Interviewer: The target is 2-dehydropantoate 2-reductase from Hoeflea, with the sequence: MSLAGGNNGMPRIGIMGAGAIGLYVGGMLATAGARVTFAARGRTLDALSRGLAVTRIGGFKAELKPERYRAGGVSELAGCDVILFCTKSGDTEDAARELEGVLSKPVTVISLQNGVGNIDLLSSSLPGHEIVAGTVPFNVVRMSPNAVHCAMTGRVLIGPGAASQRLVEAVQGSPLAIEIRDDINAVLWGKLMLNLNNGLNVVSGVPLRQQFTDPGYRQVLAMAMDELLAALDAAGIEPAGATRTSPRLIPKVLRLPTWLFRIIARQQLRMDATARSSSWDDLKAGRVPETAFLNGAVCRLAETQGLQAPVNRFISDMVEQAFAAGASPEMTGPQLLARVRTALN

The starting minibinder is: SLEDLIFFLYVLLEEVWQPNELETPKLSATKKEIRSLSDKILDAAENGDVKAMNENAAKAEAESDLFLDALDEDDAALAARKAATGESN

Designer: All structures and binding effects here are computed predictions, and none is measured.

Interviewer: The binder's E61, in helix 3, rests against the target's W259. What does E61L do?

Designer: Predicted binding is weaker, and the variant has no reliable pose. Leucine might seem to suit tryptophan, but this spot may favor a polar tip.

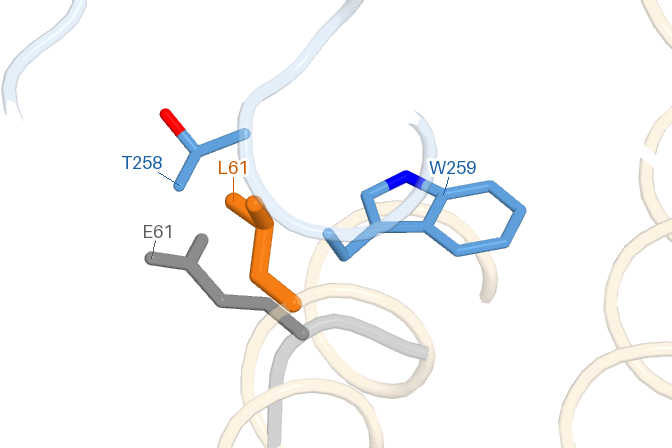
E61L laid onto the earlier pose near target T258 and W259, with the old side chain gray, the new one orange and target residues blue. Each close-up shows one of several predicted models, with close polar atoms joined by dashes; the text goes by what most predictions agree on, which may be fewer bonds.

Interviewer: What about F7R in helix 1, where F7 has no lasting target contact?

Designer: That is a predicted gain, and it becomes the working design. R7 only grazes target L249, but the pose shifts: binder F8 reaches target I264, and binder L68 reaches target I263 and R266. The benefit may come from that indirect packing.

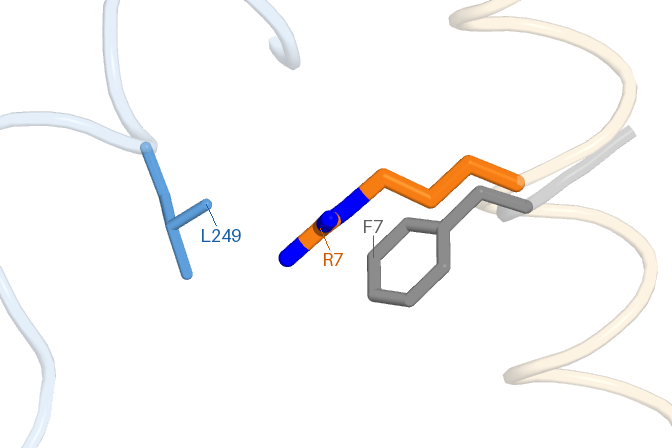
F7R beside target L249.

Interviewer: I41V shortens a helix 2 residue that lies against target W259. How does it fare?

Designer: It scores far below the working design, with no dependable placement. In this setting, losing a methyl group may loosen the fit around the tryptophan.

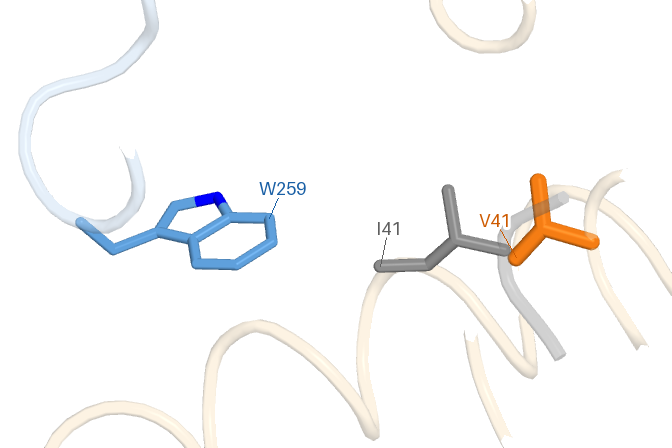
I41V beside target W259.

Interviewer: F8, in helix 1, nestles among target K252, V253, L256 and I264. And F8H?

Designer: The modelled interaction gets much weaker, and the pose is uncertain. The smaller, more polar histidine probably suits this greasy patch poorly.

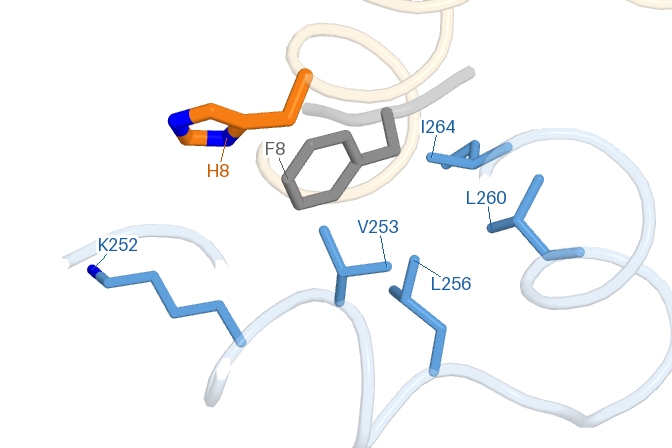
F8H with target K252, V253, L256, L260 and I264.

Interviewer: Y10, also in helix 1, makes no consistent target contact. What does Y10R do?

Designer: It is expected to hurt badly. R10 stays off the target too, but the binder moves. Its F8, L9 and L13 gain target L249, L256 and I263 respectively, while D4's salt bridge and F8's packing with target K252 disappear, as does L5's contact with target P257. Those changes don't clearly explain the loss.

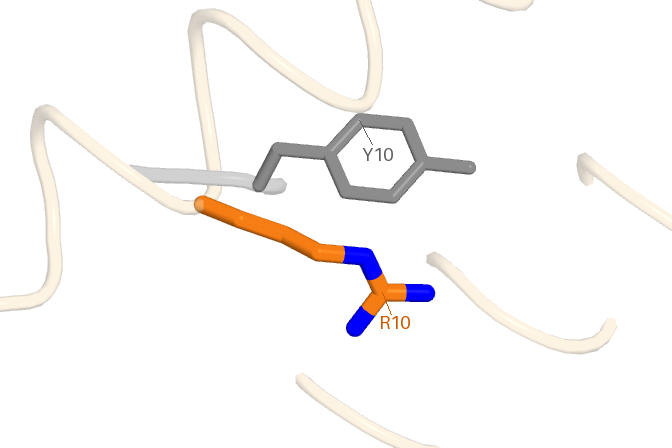
Y10R, with no target residue near enough to draw.

Interviewer: F67, in helix 3, presses on target I263. What happens with F67Y?

Designer: Predicted binding is far weaker, without a settled pose. The added hydroxyl may be costly to bury against isoleucine, whose side chain offers no hydrogen bond.

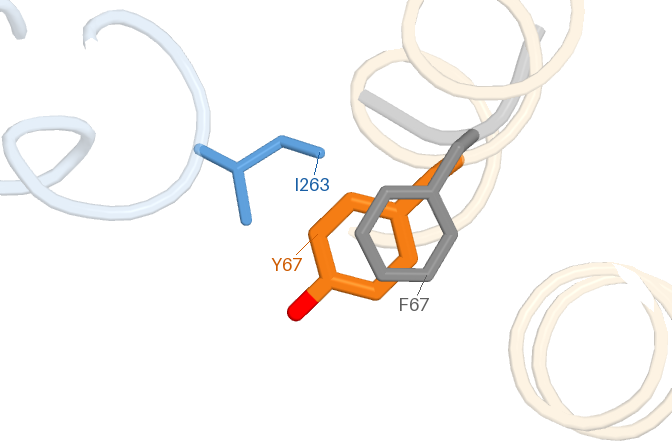
F67Y laid onto the earlier pose beside target I263.

Interviewer: Take A60M, L68A and D75G together in helix 3. A60 touches target W259, L68 meets target R262, I263 and R266, and D75 forms salt bridges with target R266 and R270.

Designer: They bring a large predicted loss and no trustworthy pose. Methionine could crowd the tryptophan, alanine gives up packing, and glycine removes a helpful charge, but their effects can't be separated.

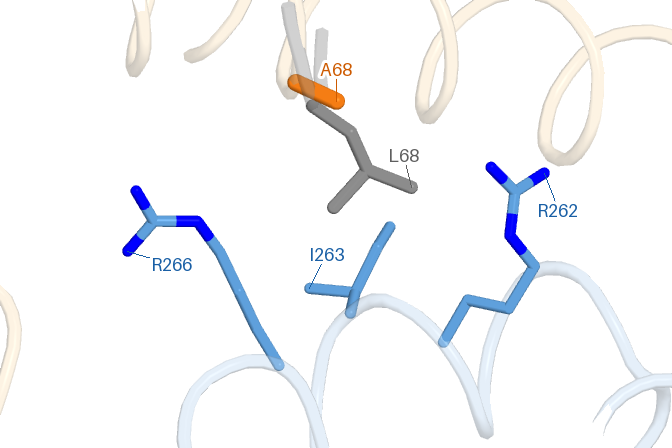
L68A laid onto the earlier pose with target R262, I263 and R266.

Interviewer: How about D4G, F8Y and E61D? D4 pairs with target K252, F8 sits in the patch around target V253, and E61 touches target W259.

Designer: That variant scores far below the working design and can't be placed with confidence. A lost salt bridge, a buried hydroxyl or a shorter reach toward the tryptophan could each contribute.

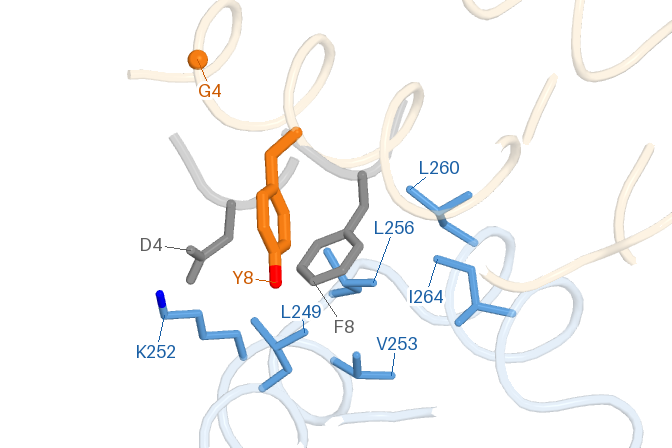
F8Y and D4G with target L249, K252, V253, L256, L260 and I264.

Interviewer: Suppose Y10R, N20R and I41V come together. Neither Y10 nor the loop residue N20 holds a target contact, while I41 touches target W259.

Designer: Predicted binding is stronger, and all three enter the working design. V41 keeps target W259, R10 remains free, and R20 sits near the like-charged target R266. The pose shifts: binder L5 moves from target P257 to K252, F8 moves from target K252 to L249, L9 gains target L256, and D4 loses its salt bridge. Y10R and I41V were each expected to hurt badly alone, and N20R isn't isolated, so the credit belongs to the combination. The contacts leave the reason unclear.

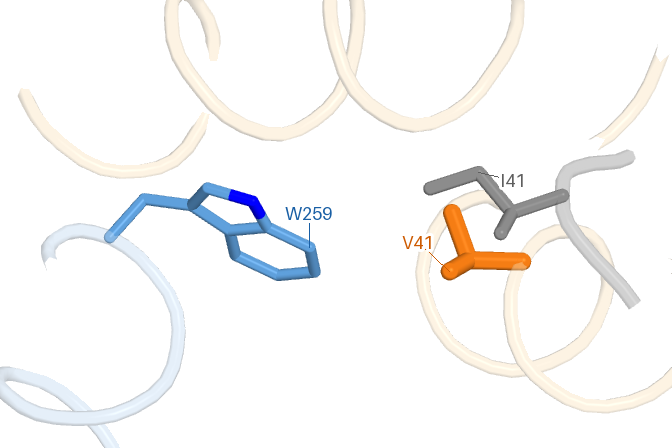
I41V next to target W259.

Interviewer: S38, in helix 2, just brushes target W259. What does S38V do?

Designer: Predicted binding is about the same, so S38 stays. V38 packs against the tryptophan while binder V41 loses it, which suggests one contact simply replaces another.

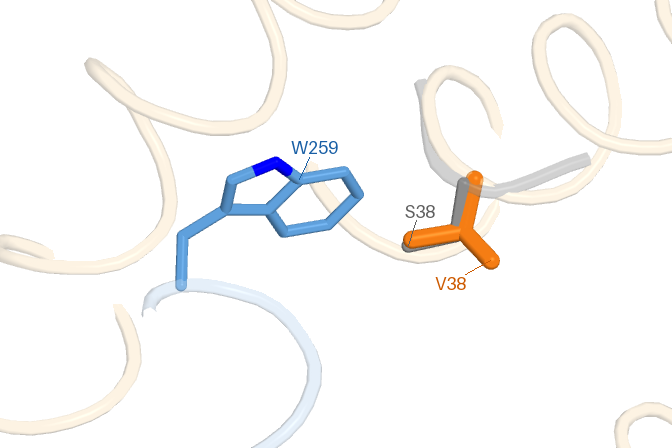
S38V beside target W259.

Interviewer: F67 still leans on target I263. What about F67D?

Designer: The modelled interaction gets far weaker, and no clear pose emerges. Aspartate would put a charge against a hydrocarbon side chain. Together with F67Y, this suggests the position needs to be nonpolar.

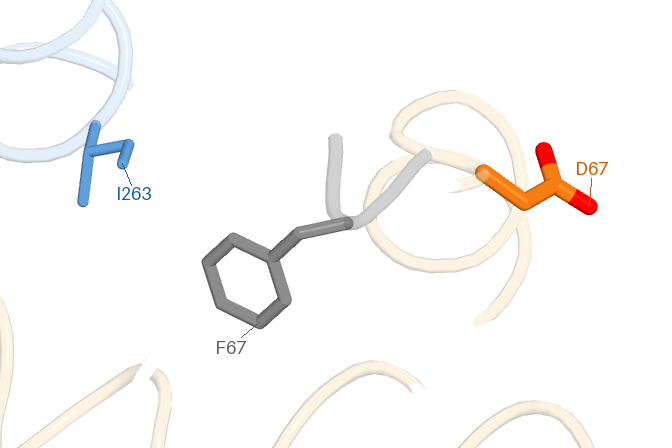
F67D laid onto the earlier pose beside target I263.

Interviewer: Consider F8V, D75Y and N89W. F8 now touches target L249, D75 pairs with target R266 and R270, and N89, at the binder's tail, has no regular partner.

Designer: The set is expected to hurt greatly, and its placement is unresolved. Losing the salt bridges is a plausible cause, though the smaller valine or the added tryptophan may also matter.

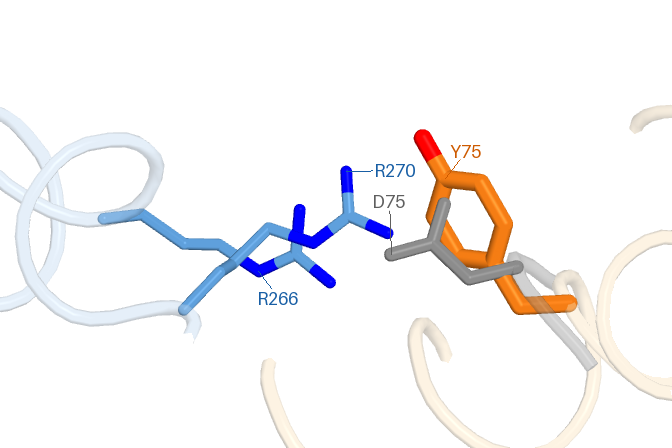
D75Y laid onto the earlier pose with target R266 and R270.

Interviewer: D72, in helix 3, forms a salt bridge with target R266. And D72E?

Designer: It scores about level with the working design, which keeps D72. E72 has no persistent target contact, so that bridge seems dispensable, perhaps because binder D75 also pairs with the arginine.

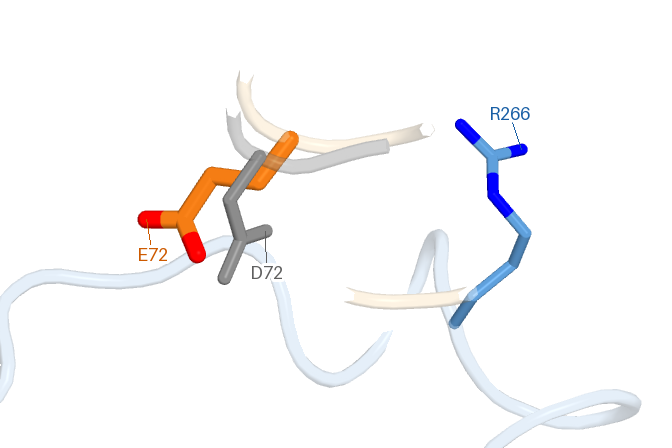
D72E near target R266.

Interviewer: With F8 lying against target L249, what does F8H do in this working design?

Designer: It gives a predicted gain and is carried forward. H8 keeps the contact with target L249. Position 8 no longer packs into the patch around target V253, which may be why histidine is tolerated now, although the contacts don't show why it is preferred.

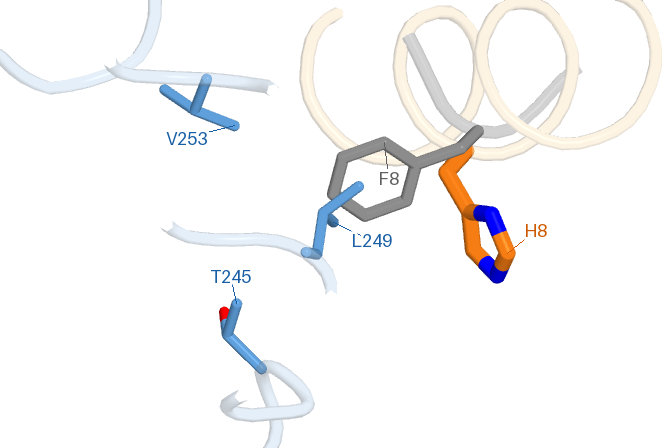
F8H with target T245, L249 and V253.

Interviewer: What about L12M, L13E and D72E? In helix 1, L12 touches target L249 and I264, and L13 touches target L260 and I264. D72 pairs with target R266.

Designer: Predicted binding is much weaker, with no convincing pose. D72E changed little alone, so suspicion falls on helix 1. Glutamate would bring a charge into a hydrophobic patch, and methionine may fit differently from leucine.

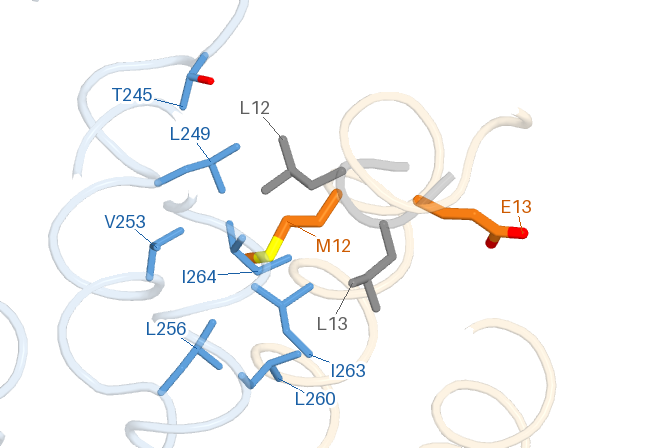
L12M and L13E with target residues including L249, L260 and I264.

Interviewer: And L5H, L12P and L68P? L5 rests on target K252, L12 on target L249 and I264, and L68 on target R262 and I263.

Designer: The result is a large predicted loss, with the pose left in doubt. Proline lacks the backbone hydrogen that a helix relies on, so helices 1 and 3 may both be disrupted. The histidine's share is unknown.

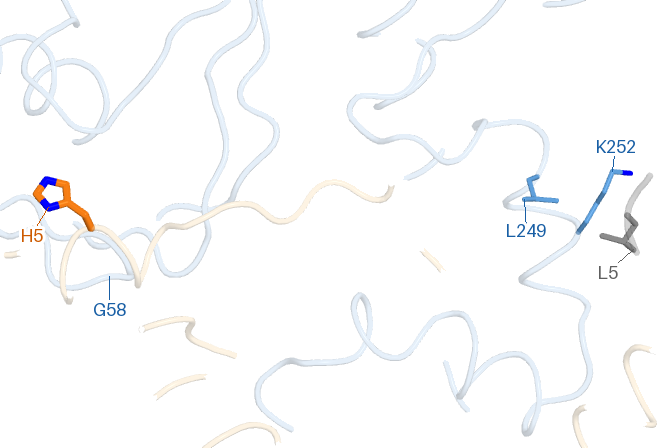
L5H laid onto the earlier pose with target G58, L249 and K252.

Interviewer: Which design comes out best overall?

Designer: The one carrying F7R, F8H, Y10R, N20R and I41V, whose predicted binding is far stronger than the start's, with a confidently modelled interface. Its sequence is: SLEDLIRHLRVLLEEVWQPRELETPKLSATKKEIRSLSDKVLDAAENGDVKAMNENAAKAEAESDLFLDALDEDDAALAARKAATGESN

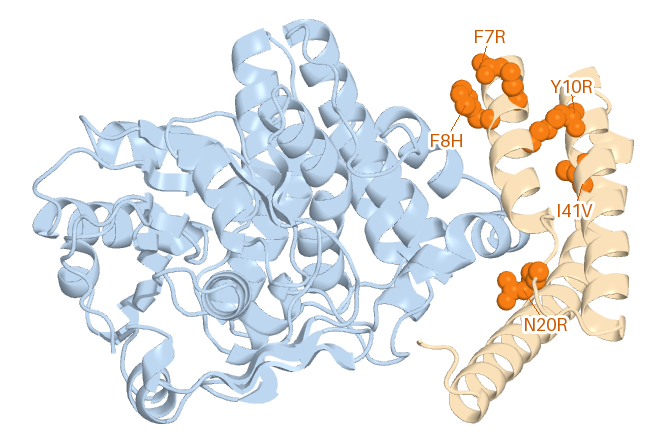
The final complex, with the target pale blue, the binder pale orange and side chains that differ from the start as orange spheres.

Interviewer: What does this target want from a binder?

Designer: The predictions favor hydrophobic packing bordered by acidic residues. On helix 1, L9, L12 and L13 cover target L249, L256, L260 and I264. On helix 3, F67 and L68 meet target I263, with phenylalanine strongly preferred over tyrosine or aspartate at 67. Target W259 is enclosed by binder I34, V41, A60, E61 and S64, and adding hydrophobic side chains at 38 or 61 brings no predicted gain.

Around that core, binder E15 pairs with target R244, D65 with target R262, and D75 with target R266 and R270, though none of these bridges is tested alone. The predictions favor keeping charges out of the core and prolines out of the helices. At binder positions 8, 10 and 41, the preferred side chain depends on the rest of the design, so an edit needs judging again once the pose shifts.